# Reshaping a nanobody interface against a bacterial ASCH domain

The target is a bacterial ASCH domain-containing protein: MDSKAKNYLERYLATLPQNVREQYRQFDAYHFCADKENADICAELVVKGEKKATAGLVWSYEAEAEPLPEICKLTVITDWNKTPQCIIETTAVEIKSFKDVDSAFALEEGEGDKTLDSWRSEHWKFFSAECEELNKEPSEEMPVVLERFKVVYLGV

The starting design is a nanobody: EVQLVESGGGLVQAGGSLRLSCAASGFTFSDEDMGWYRQAPGKQRVVVASISDNGRAGYSNSVKGRFTISRDNAKNTVYLQMNSLKPEDTAVYYCAKREIVGRPPRRVKVDYWGQGTQVTVSS

The two are predicted to dock like this:
């Protein structure tokens, strides 16, 4: 976590009662997506309250021994240039087969037209590319971690 | 130059414990993601555990609950506590400085490797 994200996180934590602050033990900072345009768009969607969830391929977490998201994790969401935009708190985490992701999640993820059909089309493409890198076959049963979150800080 | 020097390997009986250390120099250690990897004979080098600059740790499924990664930024050192060791944990263990790109789940590039330390677990 670079110094801008650390300072931004500390400003939020300083606004909290001590007993609330002590409940937070997991912290992160990142931008969404793998390119500037989409990273900046996703950060705006989160700030506007339109994006409230994100999804990841479980096999991709396993490939680098990365921990799955945890409830009560605080994340500084940045733009592509690592400028803090907000802080989110993870509120729910579940694993489902790709085929079992529903329209409620697609709406909460808040990207594109927010329909399940669009969500399935875009995420099949995205996860298939990850499967190829991992020498795995994409399938309707591939495990997807679904993370829901809320914005807890919009300070400047 | 970046240097990563592992220590603490050796021969241990199954069910035993070892603690690996990795002394880092040549970079701002507190800013960087670190990892432990291992390579068994005839196999690819694979991730064992990772730790972010703020202490967020992750583990491969084969070591969850048995191994603990930690870091001491004051000593520029990353550790791997290995408990309940099994013969299949036998490998050369490598410390790694990692470059992180994007959001979780991250695709990681290892910038630098240590020379490795042998861990042998006998039955």
């Amino acid at each position: 976590m670079d110094s801008k994200a650390k300072n931004y996180l500390e400003r939020y934590l300083a606004t909290l009662p001590q007993n609330v602050r002590e409940q937070y033990r997991q912290f992160d900072a990142y931008h969404f997506c793998a390119d500037k345009e989409n990273a900046d768009i996703c950060a705006e969607l989160v700030v506007k309250g339109e994006k409230k969830a994100t999804a990841g391929l479980v096999w991709s977490y396993e490939a680098e021994a990365e921990p799955l998201p945890e409830i009560c994790k605080l994340t500084v969401i940045t733009d592509w240039n690592k400028t803090p935009q907000c802080i989110i708190e993870t509120t729910a985490v579940e694993i489902k087969s790709f085929k079992d992701v529903d329209s409620a999640f697609a709406l909460e993820e808040g990207e594109g037209d927010k329909t399940l059909d669009s969500w399935r089309s875009e995420h099949w493409k995205f996860f298939s590319a990850e499967c190829e890198e991992l020498n795995k076959e994409p399938s309707e049963e591939m495990p997807v971690v679904l993370e829901r979150f809320k914005v807890v800080y919009l300070g400047v | 130059e970046v240097q990563l020097v592992e220590s603490g390997g050796g021969l241990v009986q199954a069910g035993g414990s070892l603690r690996l250390s990795c002394a880092a120099s040549g970079f701002t250690f507190s800013d960087e993601d670190m990892g432990w990897y291992r390579q068994a004979p005839g196999k690819q080098r694979v991730v064992v555990a990772s730790i972010s600059d703020n202490g967020r740790a992750g583990y491969s499924n084969s070591v969850k609950g048995r191994f603990t990664i930690s870091r001491d930024n004051a000593k520029n050192t990353v550790y791997l506590q290995m408990n309940s060791l099994k013969p299949e944990d036998t490998a050369v263990y490598y410390c790694a400085k990692r470059e992180i790109v994007g959001r979780p789940p991250r695709r990681v590039k290892v910038d630098y490797w240590g020379q490795g330390t042998q861990v042998t677990v006998s039955s």

Numbering is sequential along each chain, without an antibody scheme. All structures and binding outcomes here are computed rather than measured.

The binder's CDR3 sets R103, P104 and P105 against an aromatic patch that includes target Y30, F32 and Y61. Beside them, binder R106 forms salt bridges with target D28 and E66, and binder R107 with target E133. CDR2 hydrogen-bonds to the target's backbone, while framework V47 rests on target E64 and A65.

Each mutant is made from the current lead, and its mutations are carried forward only if it outperforms that lead in silico.

## R to S at position 103

Binder R103 lies against target Y30 and F32 and hydrogen-bonds to T54 and the A55 backbone. With serine, predicted affinity is higher, and the mutant becomes the current lead. S103 keeps both aromatic contacts and pairs its backbone with that of target H31, while binder P105 reaches target G56. The smaller side chain probably lets the loop settle closer.

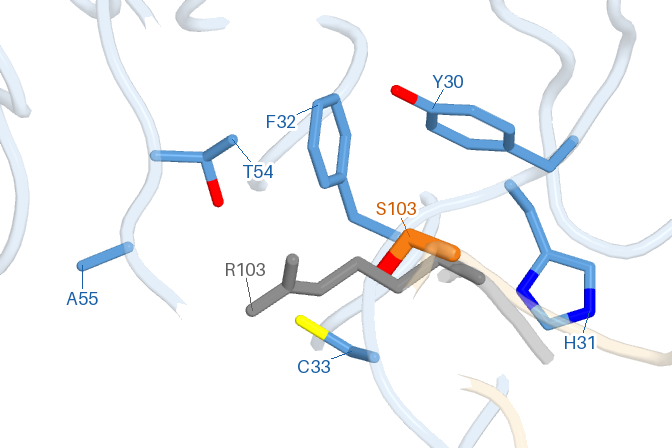
R to S at position 103 beside target Y30, H31 and F32, with the old side chain gray, the new one orange and target residues blue. Each close-up shows one of several predicted models, with close polar atoms joined by dashes; the description keeps to bonds found in a majority of the models.

## D to S at position 53

In CDR2, D53 hydrogen-bonds to the backbone of target M1. Serine leaves computed binding about the same and is not retained. It makes the same bond, so the charge appears dispensable.

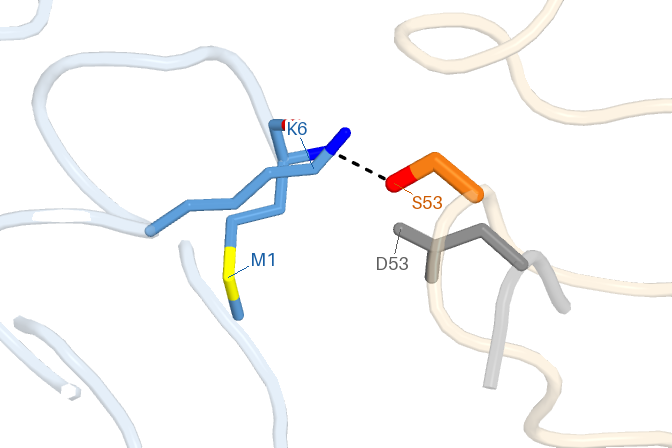
D to S at position 53, with target M1 and K6.

## R to S at position 56, G to L at 102, P to E at 104, R to S at 106

Binder R56 contacts target Q26, P67 and L68, and G102 grazes target Y30 and H31. Binder P104 rests on target Y30 and Y61, and R106 bridges to target D28 and E66.

Computed binding goes down sharply, and the pose shifts. L102 reaches target A34, but both serines give up most of the arginines' contacts. E104 hydrogen-bonds to target T54 and A55, yet sits near target E109 and E111. Lost salt bridges and charge repulsion are plausible causes, though neither is isolated.

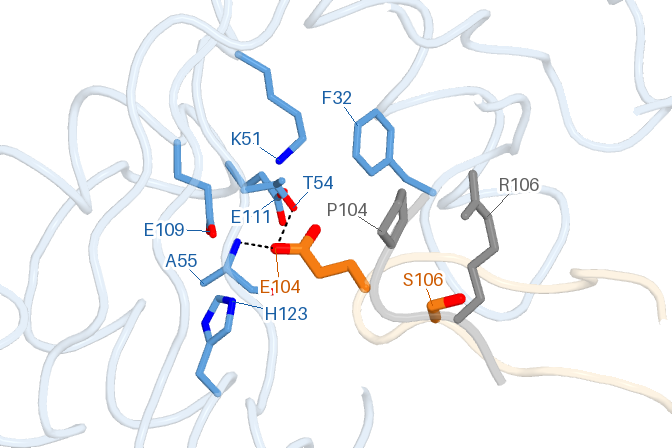
P to E at position 104 and R to S at 106, with the old binder overlaid on the new pose, near target T54, E109 and E111.

## R to E at position 56, A to T at 57, G to R at 58, S to I at 103

Binder R56 hydrogen-bonds to target Q26, A57 and G58 skim target P67, and S103 engages target Y30, H31 and F32. The mutant underperforms badly in silico. R58 gains a salt bridge to target E66 and I103 keeps the aromatic contacts, but the binder moves, losing hydrogen bonds to target Q26, F27, H31 and A65. Bulk at position 58 may help displace CDR2.

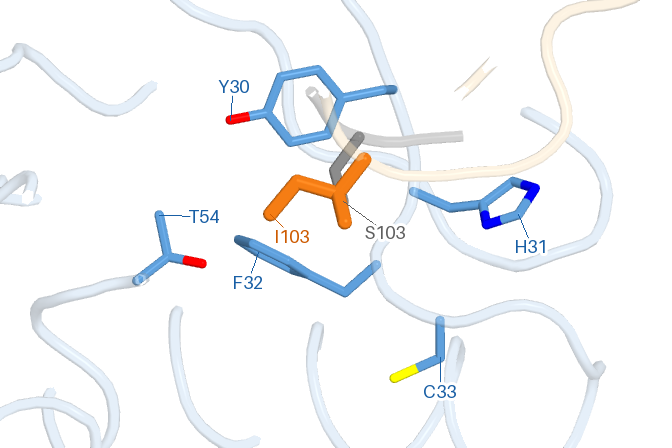
S to I at position 103, with target Y30, H31 and F32.

## D to V at position 53, G to Y at 58, S to W at 103, P to L at 105

Binder D53 bonds to target M1, and G58 lies lightly by target A65 and P67. S103 touches target Y30 and F32, and P105 covers target G56, S60 and Y61.

Predicted affinity is far lower. Y58 and W103 find additional packing, but in a shifted pose: V53 loses target M1, L105 moves to target A34 and E130, and P104 leaves its aromatic partners. The larger residues seem to gain contacts at their neighbours' expense.

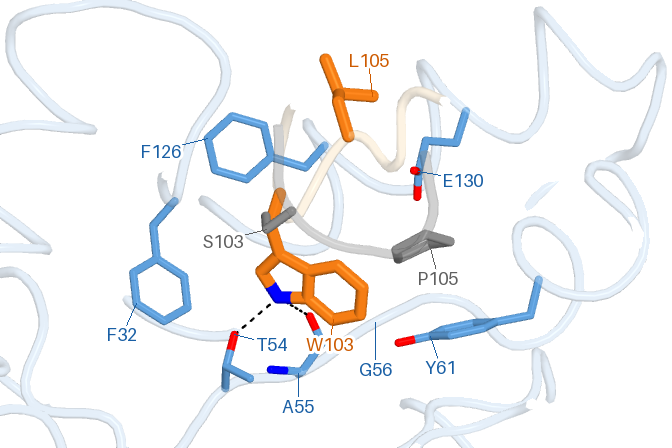
S to W at position 103 and P to L at 105, with target F32, T54, Y61 and E130.

## G to F at position 58

Binder G58, in glancing contact with target A65 and P67, now changes alone. Phenylalanine is predicted to be very harmful. Its ring lies along target A65 to P67, but the pose shifts, and binder N54 and R98 lose their bonds to the backbones of target F27 and E64. There appears to be little room here, which fits the mutants carrying arginine or tyrosine at this position.

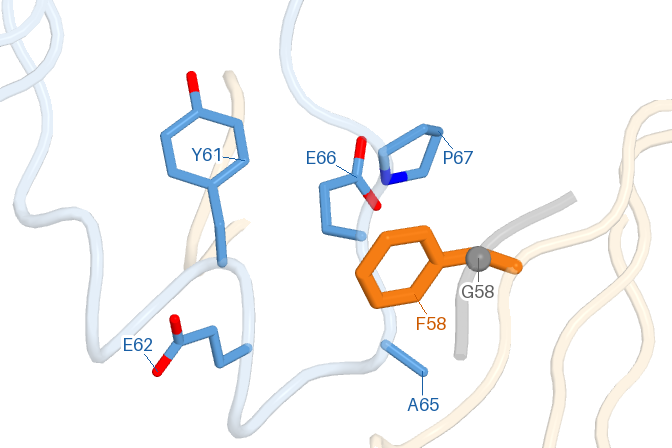
G to F at position 58, with target A65, E66 and P67.

## R to E at position 56, A to T at 57, R to K at 98, E to K at 99

Binder R56 contacts target Q26, P67 and L68, and A57 brushes target P67. R98 hydrogen-bonds to the backbone of target E64, while binder E99 has no stable partner.

This mutant outperforms in silico and becomes the current lead. In an adjusted pose, K98 keeps the backbone bond and adds a salt bridge to target E66. E56 still holds target Q26 and P67, while T57 and K99 touch little or nothing. Binder S103 lets go of target Y30 and H31. The new bridge may explain the gain, but the mutations' effects cannot be separated.

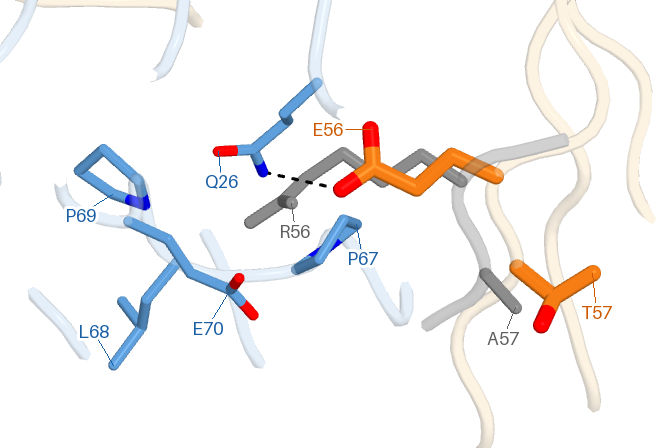
R to E at position 56 and A to T at 57, with target Q26, P67 and E70.

## V to L at position 101

Binder V101 only grazes target H31, C33 and A34. With leucine, computed binding goes down. Its backbone bonds to target H31, but the pose shifts and CDR1 loses contacts with target M1 and K6, which may outweigh the local gain.

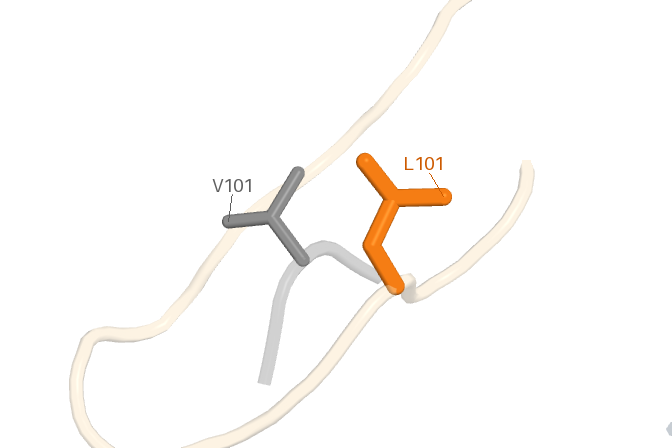
V to L at position 101, with no target residue close enough to be drawn.

## G to F at position 102

Binder G102 makes a backbone-to-backbone hydrogen bond with target C33. The phenylalanine mutant underperforms in silico. The ring meets target H31, C33 and A34, but the backbone bond disappears, as do CDR1 contacts with target M1 and K6. Glycine's flexibility may suit this turn better.

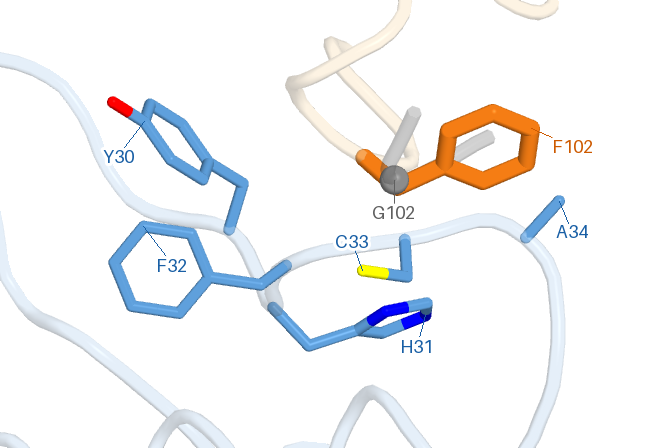
G to F at position 102, with target H31, C33 and A34.

## T to A at position 57, K to R at 98, K to E at 99, S to R at 103

These mutations restore starting residues. Binder T57 skims target P67, K98 holds target E64 and E66, K99 has no stable partner, and S103 now touches target F126.

Predicted affinity is much lower. R103 recovers its original contacts and R98 bridges to target E66, but the bond from position 98 to target E64 is lost, along with CDR1 contacts. The pose shifts, suggesting that the salt bridge alone cannot preserve the lead's arrangement.

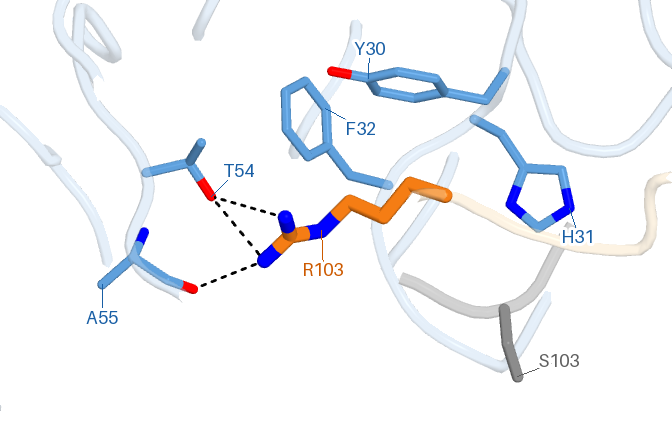
S to R at position 103, with the old binder overlaid on the new pose, near target Y30, F32 and T54.

## Y to F at position 59

Binder Y59 makes marginal contact with target A65. Removing its hydroxyl is predicted to be harmless, without benefit, and the current lead stands. F59 sits similarly, so the hydroxyl probably contributes little.

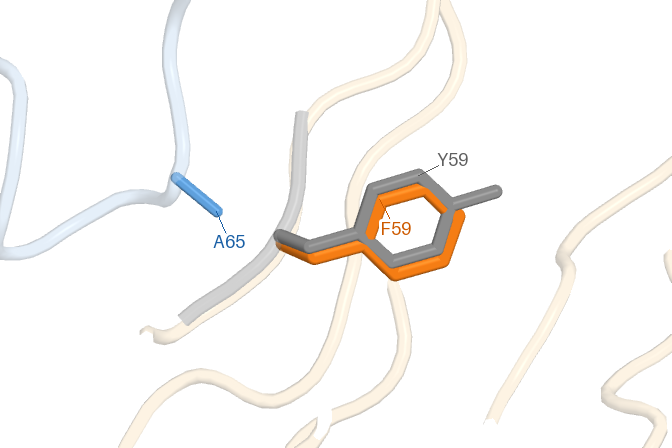
Y to F at position 59, with target A65.

## P to Y at position 105

Binder P105 now rests on target T54, A55 and Y61. Tyrosine is predicted to be helpful and joins the current lead. Y105 contacts target A55, G56, Y61, F126 and E130, and hydrogen-bonds to S60 and E130. The backbones of binder S103 and P104 also gain bonds to target C33 and T54, respectively. A ring with a polar tip seems well matched to a site that mixes aromatic and polar groups.

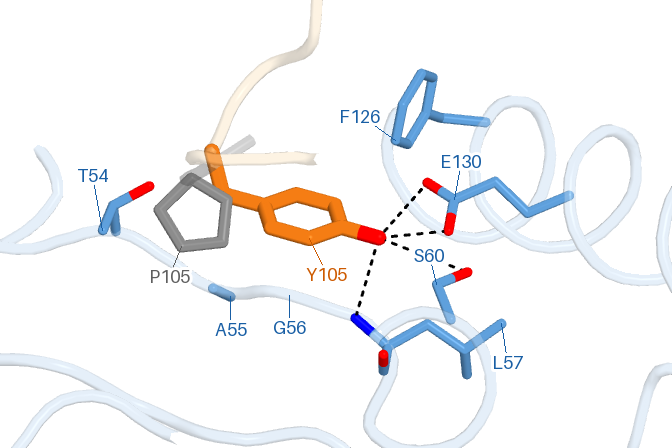
P to Y at position 105, with target A55, S60, F126 and E130.

## S to A at position 30, D to S at 31, Y to F at 59, V to W at 110

Binder D31 holds target M1 and forms a salt bridge with K6. Binder S30, Y59 and V110 lightly touch target K6, A65 and E64, respectively. Computed binding drops steeply, and no reliable pose emerges, so contacts cannot explain the result. Loss of the D31 charge and the bulk of tryptophan are both possible causes.

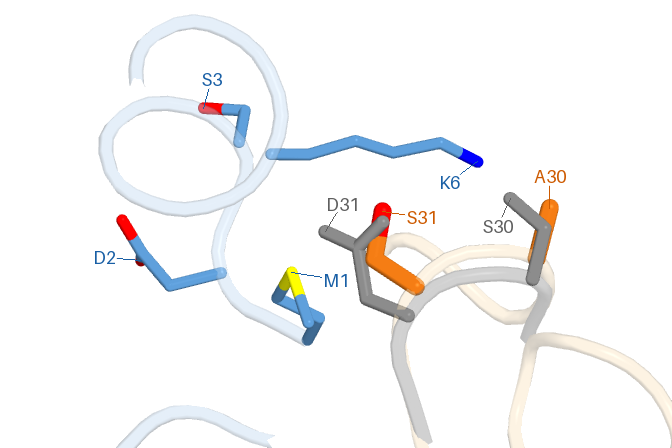
D to S at position 31 and S to A at 30, with target M1 and K6.

## R to N at position 106

Binder R106 lies on target Y30 and bridges to D28 and E66, despite nearby target K73. With asparagine, predicted affinity is lower. N106 touches target E130 instead, and binder P104 and Y105 each lose a hydrogen bond. A short, neutral side chain apparently cannot replace arginine's reach and charge.

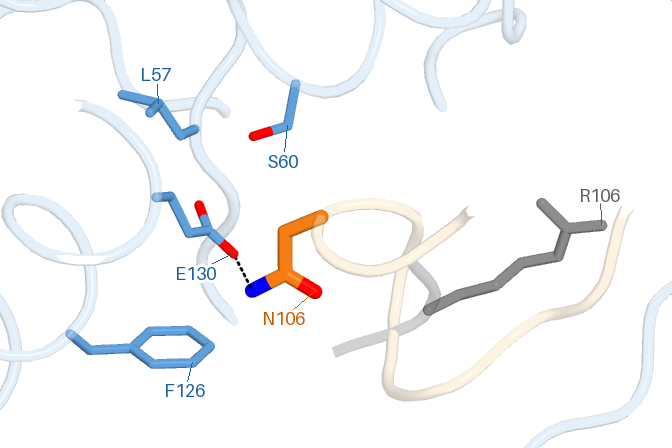
R to N at position 106, with the old binder overlaid on the new pose, near target F126 and E130.

## S to D at position 30

Binder S30 sits at the fringe of target K6. Computed binding is essentially unchanged with aspartate, so serine stays. D30 remains in marginal contact, and the opposite charges form no salt bridge.

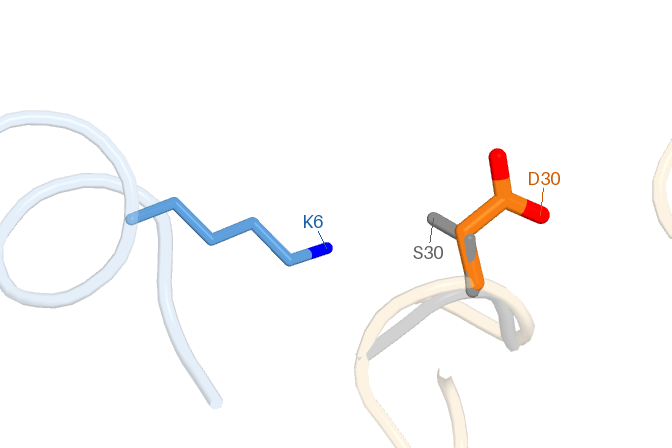
S to D at position 30, with target K6.

## K to Q at position 98

Binder K98 bonds to the backbone of target E64 and pairs with E66. The glutamine mutant underperforms in silico by a wide margin. Q98 hardly reaches either partner, which points to a need for a long, positive side chain against this acidic stretch.

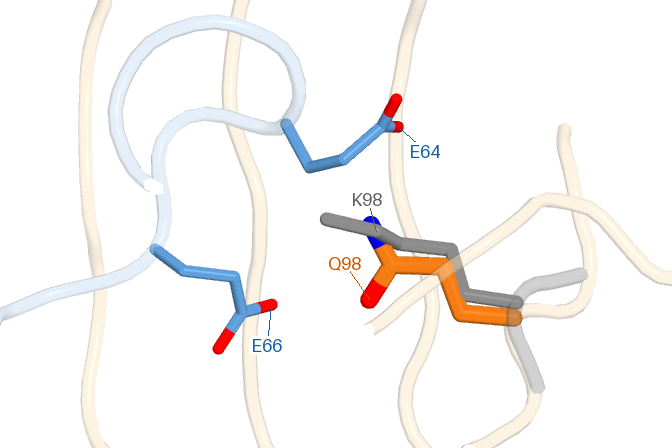
K to Q at position 98, with target E64 and E66.

## P to A at position 104

Binder P104 touches target F126 and bonds through its backbone to target T54. Alanine is predicted to be neutral, and proline remains. Both contacts persist, suggesting that neither requires the ring.

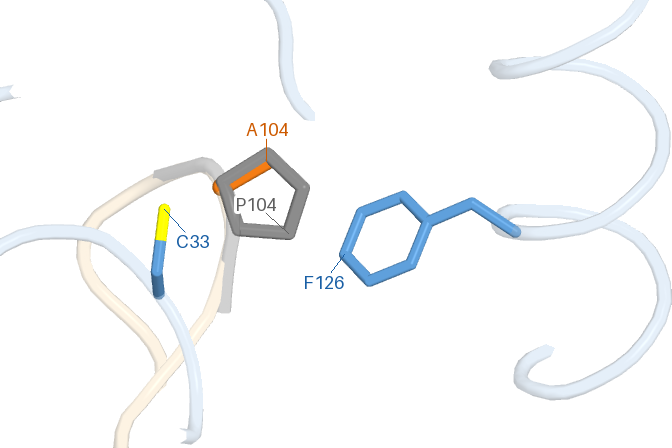
P to A at position 104, with target C33 and F126.

## The resulting design and what the target wants

The best design is the lead obtained with P to Y at position 105. It also carries E56, T57, K98, K99 and S103. Its predicted affinity is far higher than the starting design's, and its interface is modelled with confidence.

Its sequence is: EVQLVESGGGLVQAGGSLRLSCAASGFTFSDEDMGWYRQAPGKQRVVVASISDNGETGYSNSVKGRFTISRDNAKNTVYLQMNSLKPEDTAVYYCAKKKIVGSPYRRVKVDYWGQGTQVTVSS

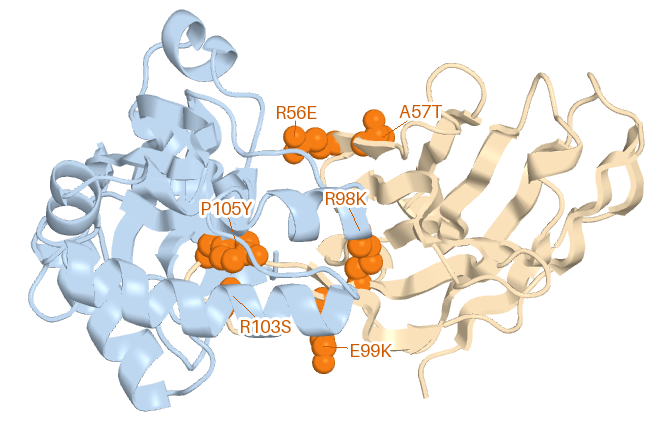
The final complex, with the target pale blue, the binder pale orange and side chains that differ from the start as orange spheres.

The predictions favor a CDR3 that meets the target's acidic residues with long, positive side chains: K98 at target E64 and E66, and R106 at target D28 and E66. Binder R107 and K109 also bridge to target E133, though neither is tested by mutation. Tyrosine is favored at binder position 105, against target Y61 and F126, alongside small residues at 102 to 104. In the model, binder D31 adds support at target M1 and K6, as do Y37, V47 and S50 along target A63 to A65.

Binder positions 30, 53, 59 and 104 tolerate the modest single mutations tried. The predictions disfavor added bulk at 58, 101 or 102, neutral replacements at 98 or 106, and new packing that costs established hydrogen bonds elsewhere.